# Fitting an antibody to the strands and loops of a PLAT domain

A surface that mixes charged and oily side chains poses an awkward problem for a binder. Covering the oily groups pushes water away from their charged neighbors, which then need new partners. The target here, a PLAT domain-containing protein from Spirurina, offered such a site: strands bearing tryptophans, leucines and lysines, beside a loop rich in aspartates.

Target sequence: MVKSPYFGLGIIDCAYSVVVRTSNKENAGTTANIFVQLTDVEGMQTDKVRLKCSISHRKKFQRGHSDLFLLIEQNPLSKLKSLEVWHEKKGDCKPWLLHSVYIIEHMHHILYQFPCHKWLGDDPDDLVIFSFAKKIMLLRHKNQKD

Starting antibody Fv: VH: QVQLQQSGPGLVKPSGTLSLTCAVSGASVTGYHDWSWVRQSPGRGLEWIGGIDYDGNTYYSPSLKSRVTMSVDQPKNQFSLHLTSVTAADTAVYYCARKTSKGLYWGQGTLVTVSS VL: DIQLTQSPSSLSVSVGDRVTITCRASQAINILLAWYQQKPGKAPKLLLYAASRRPSGVPSRFSGSGSGTDFTLTISSLQPEDFATYYCQHNDDVSFFGGGTKVEIK

This is the structural model for those sequences.
């Protein structure tokens, strides 16, 4: 059963949020379009969502930054199976050194952490696929902000 | 385009060291890319030997780990494979490759024969 | 260690046939599976990645499916240039290959 995906002080109708951490290395950032897509164990998927508006930073995907994105208007899935992160190479966009990705599943108050440490964007349609079988932590929600 | 050109001797004596080099063009060997070595023999098929990432971390096949070393030569824009204490079982075609999240993009291959 | 078992080990087929090759992993690998085509005397060529995706330049007659442990490569209508050996690979930090499937002319 899916309950309201709202959390914190704002009322945001979303089931998932993603935090994307760009490595703090020279030239790690990118201006490319970055997309994510979640898939559950039954094969149902979110849309291929462009990570467009960072809540945490004005300019997204800069070296050393953690960018928070809300995956609005995405229907909740069953047990999550995989996450795809996609780098769309357009023109002279530079490769991107992805440090890690976090998925927040708001319904169950779960935070998943995916270490990466890989360059994306050398080839057209470059991507990374993460398996939720390696989830790192269960985050208990206590109505407080850290 | 990233291109790979292999070099190294095609004959190695038993108990010696197999040494191969892969020259990279179209990209820096220490830039954005991960590199790998794979070998192929009639009796064992394709066998991943190991890899080296953009940061220089190495990953070796458990079955070969005690005998294998990989390295990067940044000035020459090359990466290399060394396999020690070779036997006839190490006779194979050796490939260098660029490793990506999609898979491998292979060099031309080098037949290495271990024989007296 | 992950073991990949391909079946069949060889096929004798005719131009125009539908070809199905399977790859079974000893433990779940999600969709982290690539397929390669290798012609005699040549290096393997990436054919499919992420179980089902085609790189640029790979004909649409090649398709893939599967997730977890069971994966399939399908050639919808075999062409003369498709006689080759096909390999699956679990593409992760440590890589493993299947034993190969040789597709031969009947």
């Amino acid at each position: 059963m899916v309950k309201s995906p709202y959390f914190g002080l704002g009322i945001i109708d979303c089931a998932y949020s993603v935090v994307v951490r760009t490595s703090n290395k020279e030239n790690a950032g990118t201006t490319a379009n970055i997309f994510v897509q979640l898939t559950d164990v039954e094969g149902m998927q979110t849309d291929k969502v462009r990570l467009k508006c960072s809540i945490s930073h004005r300019k997204k995907f800069q070296r050393g930054h953690s960018d928070l994105f809300l995956l609005i208007e995405q229907n909740p899935l069953s047990k999550l199976k995989s996450l795809e992160v996609w780098h769309e190479k357009k023109g002279d966009c530079k490769p991107w050194l992805l440090h890690s990705v976090y998925i927040i599943e708001h319904m169950h108050h779960i935070l998943y952490q995916f270490p990466c440490h890989k360059w994306l964007g050398d080839d057209p349609d470059d991507l990374v696929i993460f398996s939720f079988a390696k989830k790192i932590m269960l985050l208990r929600h206590k109505n407080q902000k850290d | 385009q990233v291109q790979l050109q292999q070099s190294g001797p095609g004959l190695v004596k038993p108990s010696g060291t197999l040494s191969l080099t892969c020259a990279v063009s179209g990209a820096s060997v220490t830039g954005y890319h991960d590199w790998s070595w794979v070998r192929q023999s009639p009796g064992r098929g394709l066998e991943w030997i190991g890899g080296i990432d953009y940061d220089g971390n190495t990953y070796y096949s458990p079955s070969l780990k005690s005998r294998v070393t990989m390295s990067v030569d940044q000035p020459k824009n090359q990466f290399s494979l060394h396999l020690t204490s070779v036997t006839a079982a190490d006779t194979a075609v050796y490939y260098c490759a660029r490793k990506t999240s999609k898979g491998l993009y292979w060099g031309q291959g080098t037949l290495v024969t271990v024989s007296s | 260690d992950i073991q990949l078992t391909q079946s069949p080990s060889s096929l004798s087929v005719s131009v125009g046939d539908r070809v199905t090759i399977t790859c079974r992993a000893s433990q779940a690998i999600n969709i982290l599976l690539a397929w390669y085509q290798q012609k005699p005397g040549k290096a393997p060529k990436l054919l499919l990645y992420a179980a089902s995706r085609r790189p640029s330049g790979v004909p649409s007659r090649f398709s893939g499916s599967g997730s977890g442990t069971d994966f399939t490569l399908t050639i919808s209508s075999l062409q003369p240039e498709d006689f080759a050996t096909y390999y699956c690979q679990h593409n992760d930090d440590v890589s493993f290959f299947g034993g190969g499937t040789k597709v031969e002319i009947k």

All structures and effects described here were predicted, and none was measured. Residues are numbered sequentially along each chain. In each round, a script mutated the best design so far, called the parent, and the variant was compared with it.

## The light chain against the strands

Round 1 tried light-chain R53L, which was predicted to weaken binding greatly. The arginine had formed a salt bridge with target E84 while resting against W86 and L127. Leucine could plausibly suit those hydrophobic neighbors but cannot pair with a glutamate. That explanation remained an inference, because the variant could not be placed reliably on the target.

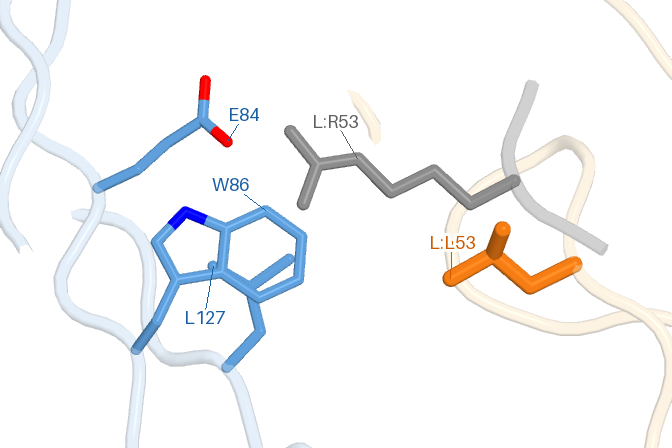
Light-chain R53L near target E84, W86 and L127, with the old side chain in gray, the new one in orange and target residues in blue. Throughout, dashed lines are the polar contacts of just the one model drawn; some don't hold up in repeat predictions, and the text doesn't count them.

In round 2, light-chain L32F was expected to hurt badly. Leucine had lain against target I129, and no dependable binding arrangement emerged with phenylalanine. The larger, stiffer ring may have been hard to accommodate in this particular parent, which was kept.

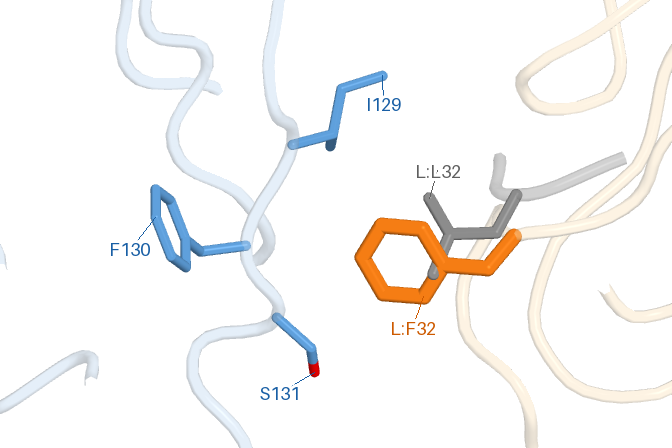
Light-chain L32F beside target I129, F130 and S131.

## The heavy chain around target W119

Round 3 introduced heavy-chain Y54R, and the variant was expected to be a much weaker binder. Tyrosine had covered target L97, H117 and W119 and hydrogen-bonded to the H117 backbone. The variant's position was too uncertain to reveal new contacts, but a flexible, charged side chain was probably a poor substitute for a ring on this largely hydrophobic patch.

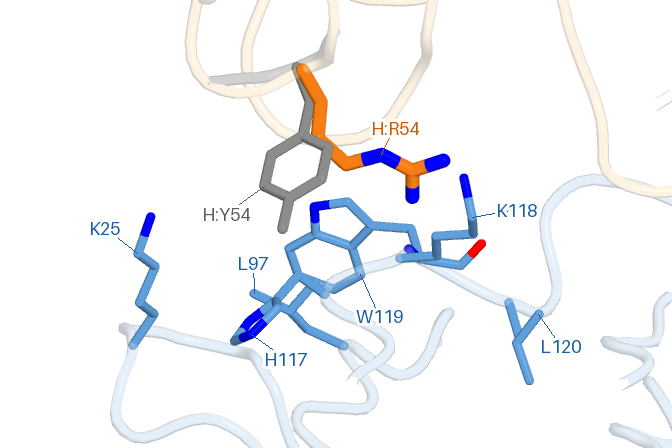
Heavy-chain Y54R, overlaid on the parent's pose, near target K25, L97, H117 and W119.

Round 4 paired heavy-chain Y32R with light-chain I31V, a combination predicted to strengthen binding. Arginine kept the tyrosine's contacts with target P95 and W119 and added a salt bridge to D122, although heavy-chain R98 lost its own bridge to that aspartate. Valine touched target I129, as isoleucine had.

Arginine's hydrocarbon stem and charged tip seemed well suited to the border between a tryptophan and an acidic loop, but neither mutation was tested alone. Both passed into the new parent.

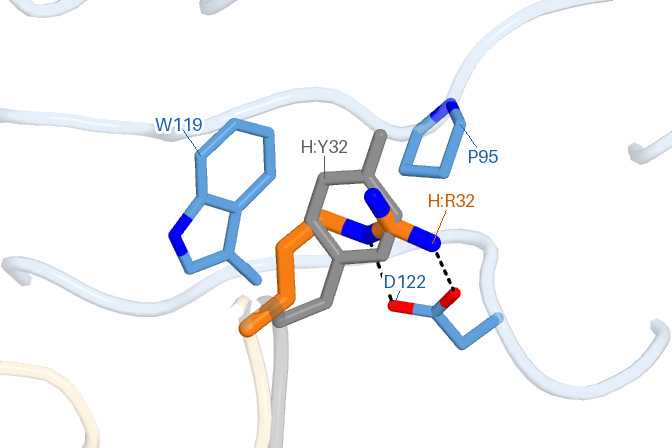
Heavy-chain Y32R with target P95, W119 and D122.

Heavy-chain S101N, in round 5, was expected to help and was carried forward. Serine had hydrogen-bonded to the backbone of target L127. Asparagine instead bonded to the W119 backbone and to D126, and it touched V128. Its longer side chain, with an amide that both donates and accepts hydrogen bonds, probably let it span polar groups that serine could not.

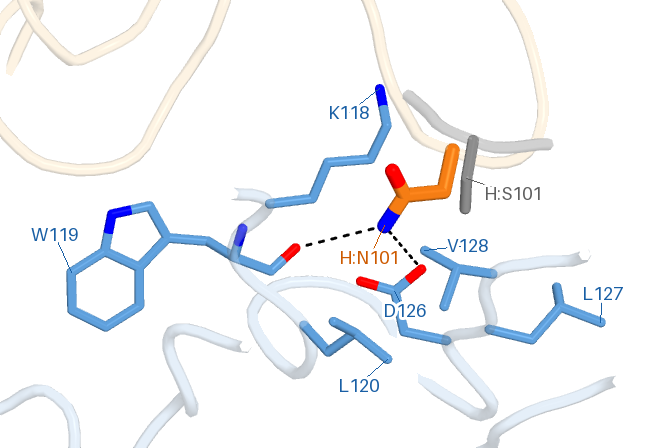
Heavy-chain S101N among target W119, D126, L127 and V128.

Round 6 combined heavy-chain R32A and Y54F, which together were predicted to weaken binding. Alanine still reached target W119 but gave up P95 and D122. Phenylalanine kept the tyrosine's packing and added target K25, while losing the hydrogen bond to the H117 backbone. Heavy-chain H33 and R98 picked up polar contacts with target D122, apparently too little compensation. The loss could not be divided between the mutations, and both were dropped.

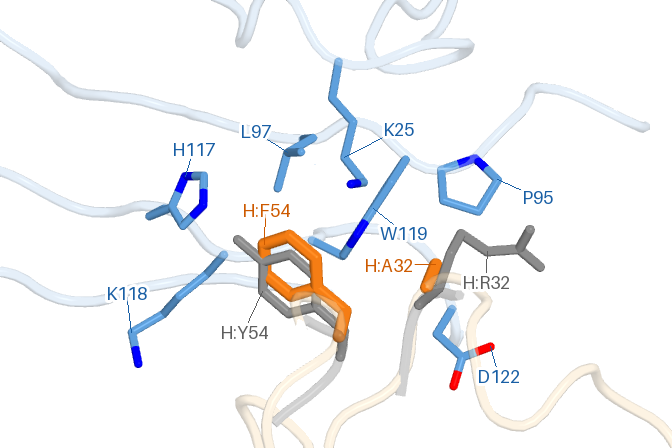
Heavy-chain R32A and Y54F near target K25, P95, H117, W119 and D122.

## Target E84 and the acidic loop

Round 7 brought heavy-chain Y105I and light-chain R53K, giving what was expected to be a stronger binder. In the parent, the arginine had retained only its salt bridge to target E84. Lysine made that bridge and also leaned on W86 and L127, while heavy-chain N101 settled against target D126. Neither residue at heavy-chain position 105 touched the target consistently, so any effect there was presumably indirect. This variant became the parent.

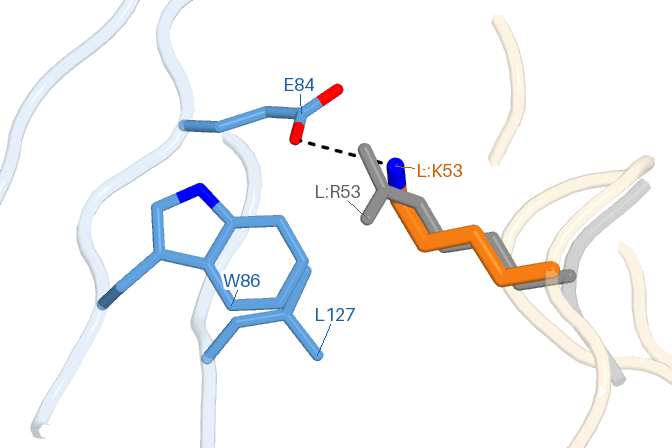
Light-chain R53K beside target E84, W86 and L127.

For round 8, heavy-chain R32E and D55Q were predicted to weaken binding sharply. Each removed the charge behind a salt bridge, to target D122 and K25 respectively. Glutamate would also have brought a negative charge close to the acidic loop. Repulsion was therefore plausible, but no trustworthy complex was obtained, and neither mutation could be blamed individually.

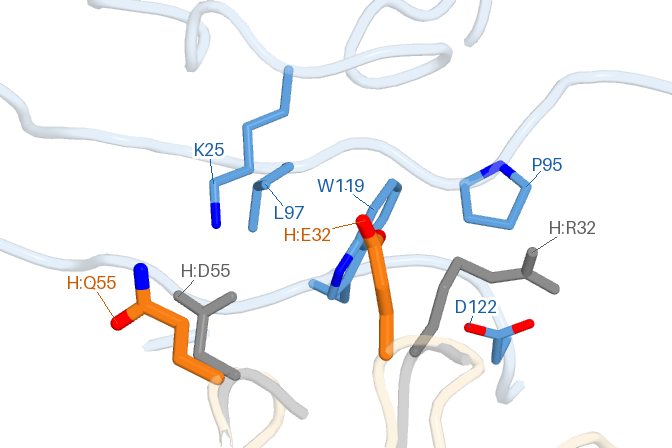
Heavy-chain R32E and D55Q, overlaid on the parent's pose, near target K25, W119 and D122.

Round 9 tested the reversal, heavy-chain N101S, which was expected to hurt. Serine hydrogen-bonded to target D126 and the L127 backbone and packed against L127, but the bond to the W119 backbone disappeared. Light-chain K53 also lost touch with target W86. Since both serine and asparagine could engage D126, the reach to W119 was the likelier source of asparagine's advantage. Asparagine stayed.

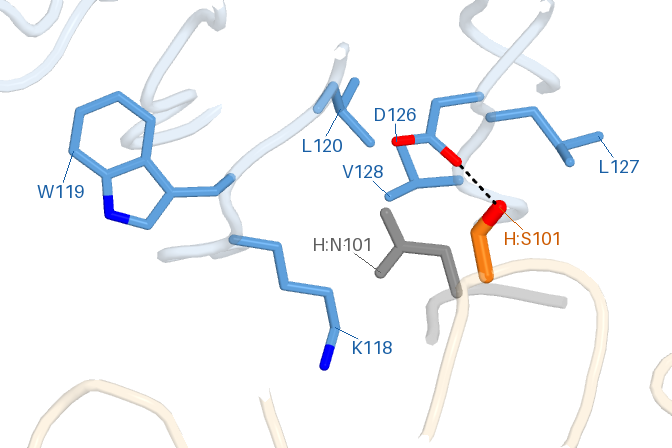
Heavy-chain N101S among target W119, D126, L127 and V128.

With heavy-chain H33R and light-chain K53I, the round 10 variant was expected to be a far weaker binder. Histidine had simply rested against target D122, whereas arginine formed salt bridges with D123 and D126 and bonded to the W119 backbone. Isoleucine, however, lost the lysine's contacts with target E84 and L127 and only grazed W86.

Elsewhere, heavy-chain R98 lost its bridge to target D123, heavy-chain K102 left target L127, and light-chain N30 lost a hydrogen bond to target S131. The new salt bridges apparently could not offset so much disruption, and the pair was discarded.

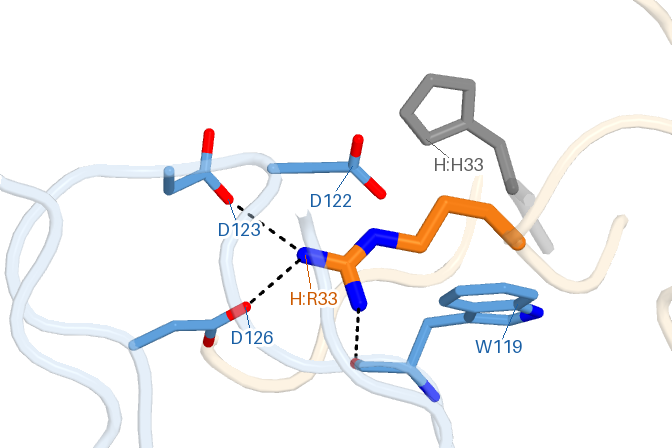
Heavy-chain H33R with target W119, D122, D123 and D126.

## Target H117, K118 and the nearby strands

Round 11 joined heavy-chain Y54F to light-chain L32F, and predicted binding was about unchanged. The heavy-chain ring still covered target L97, H117 and W119 without its backbone hydrogen bond. The light-chain ring extended from target I129 to F130 and S131. Heavy-chain D55 and K102 gained hydrogen bonds to target H117 and the D125 backbone, respectively. The contacts did not explain why L32F was tolerated here but not in round 2. The parent was retained.

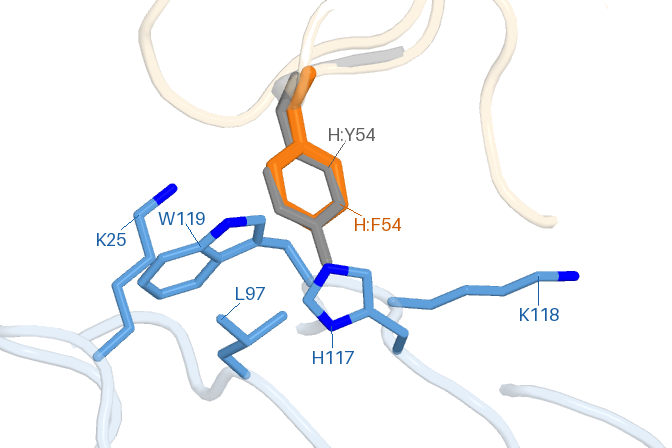
Heavy-chain Y54F near target K25, L97, H117 and W119.

In round 12, heavy-chain Y54F with light-chain D93G was expected to make little difference. Phenylalanine again kept the packing and lost the backbone bond, and heavy-chain D55 again bonded to target H117. Glycine gave up the aspartate's salt bridge to target K118, and light-chain V31 slipped off target I129. Neither mutation was adopted, but the result suggested that the tyrosine's ring mattered more than its hydroxyl.

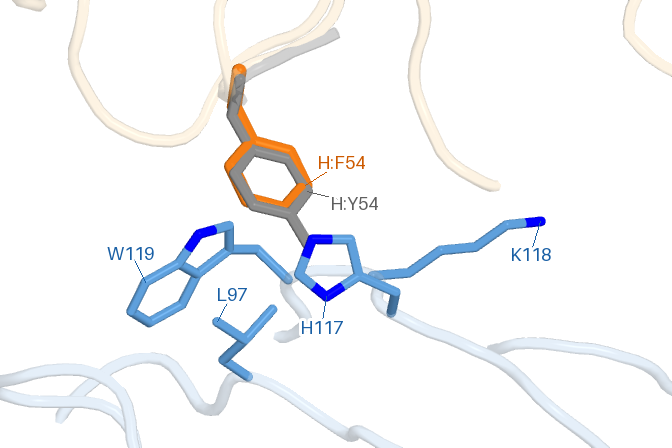
Heavy-chain Y54F beside target L97, H117, K118 and W119.

Light-chain D93Q, alone in round 13, was predicted to leave binding much the same, so the parent stood. Glutamine made no lasting contact in place of the bridge to target K118. That bridge probably contributed little, as often happens when water can satisfy both charges nearly as well.

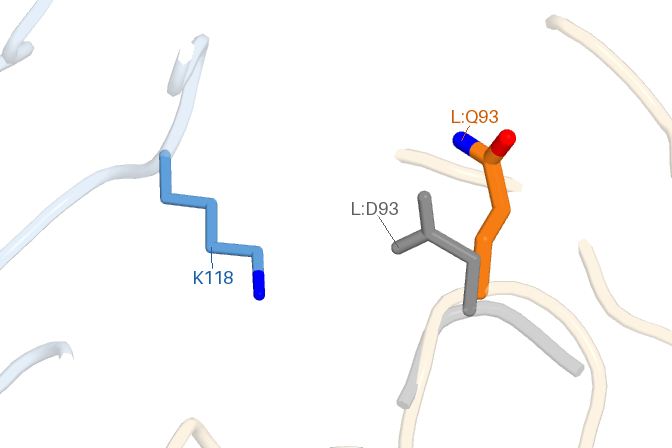
Light-chain D93Q and target K118.

## The surroundings of target L127

Round 14 tried light-chain K53R, which was expected neither to help nor to hurt appreciably. Arginine kept the salt bridge to target E84 but lacked lysine's packing against W86 and L127, suggesting that the positive charge mattered most. Lysine remained in the parent. Because this variant undid half of round 7 at little cost, it pointed to heavy-chain Y105I as the likelier source of that gain, for reasons the contacts did not reveal.

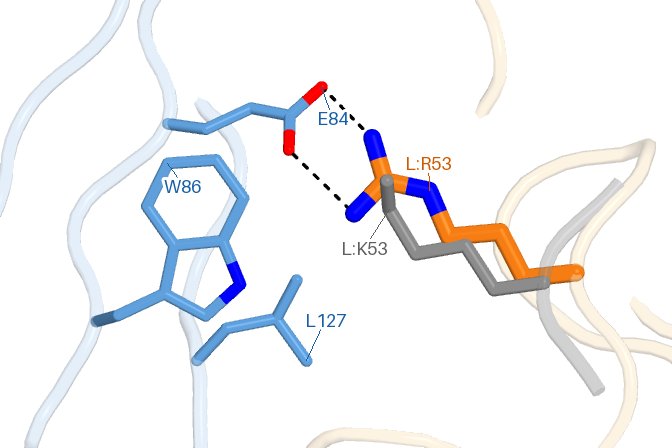
Light-chain K53R beside target E84, W86 and L127.

Round 15 combined heavy-chain K102P and light-chain N30G, a pair predicted to weaken binding. Lysine had bonded to the backbone of target P124 and lain against L127, while proline merely brushed D126. Asparagine had bonded to target S131 and the K81 backbone, while glycine scarcely reached S131. Heavy-chain N101 and light-chain L32 and K53 lost packing contacts too. Proline restricts a backbone and glycine loosens it, so either might have reshaped its loop.

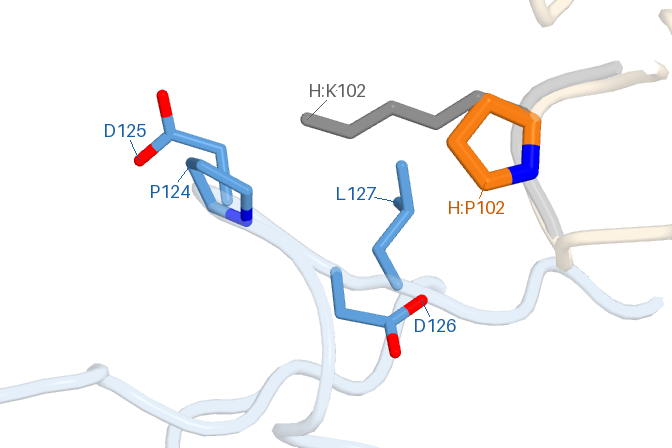
Heavy-chain K102P near target P124, D125, D126 and L127.

## The whole interface

The best design was the one from round 7, carrying heavy-chain Y32R, S101N and Y105I with light-chain I31V and R53K. It was expected to be a far stronger binder than the starting antibody, and its interface was modelled with confidence.

Final sequence: VH: QVQLQQSGPGLVKPSGTLSLTCAVSGASVTGRHDWSWVRQSPGRGLEWIGGIDYDGNTYYSPSLKSRVTMSVDQPKNQFSLHLTSVTAADTAVYYCARKTNKGLIWGQGTLVTVSS VL: DIQLTQSPSSLSVSVGDRVTITCRASQAINVLLAWYQQKPGKAPKLLLYAASKRPSGVPSRFSGSGSGTDFTLTISSLQPEDFATYYCQHNDDVSFFGGGTKVEIK

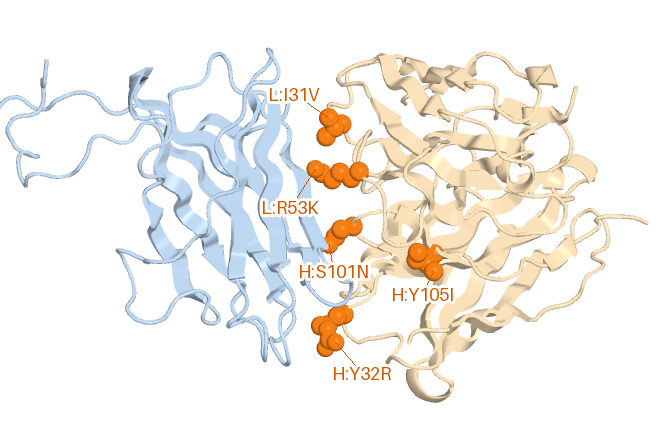
The final complex, with the target in pale blue, the binder in pale orange and side chains that differ from the start as orange spheres.

On the heavy chain, the predictions favored an aromatic ring at position 54 over target L97, H117 and W119, and asparagine at 101 to link the target's W119 backbone with D126. The favored design also faced the acidic loop with heavy-chain R32, R98 and K102, although their separate contributions were not established. Isoleucine appeared preferable to tyrosine at heavy-chain 105, despite having no steady contact.

On the light chain, the predictions favored lysine or arginine at position 53 opposite target E84. Hydrophobic side chains at 31 and 32 covered target I129, with light-chain N30 supplying hydrogen bonds nearby, while the charge at 93 appeared dispensable.

The changes to avoid, by these predictions, were an aliphatic residue at light-chain 53 and arginine in place of the ring at heavy-chain 54. Phenylalanine at light-chain 32 was risky and depended on its context. Paired mutations also argued, less directly, against removing the positive charge at heavy-chain 32 or trading hydrogen-bonding loop residues for proline and glycine.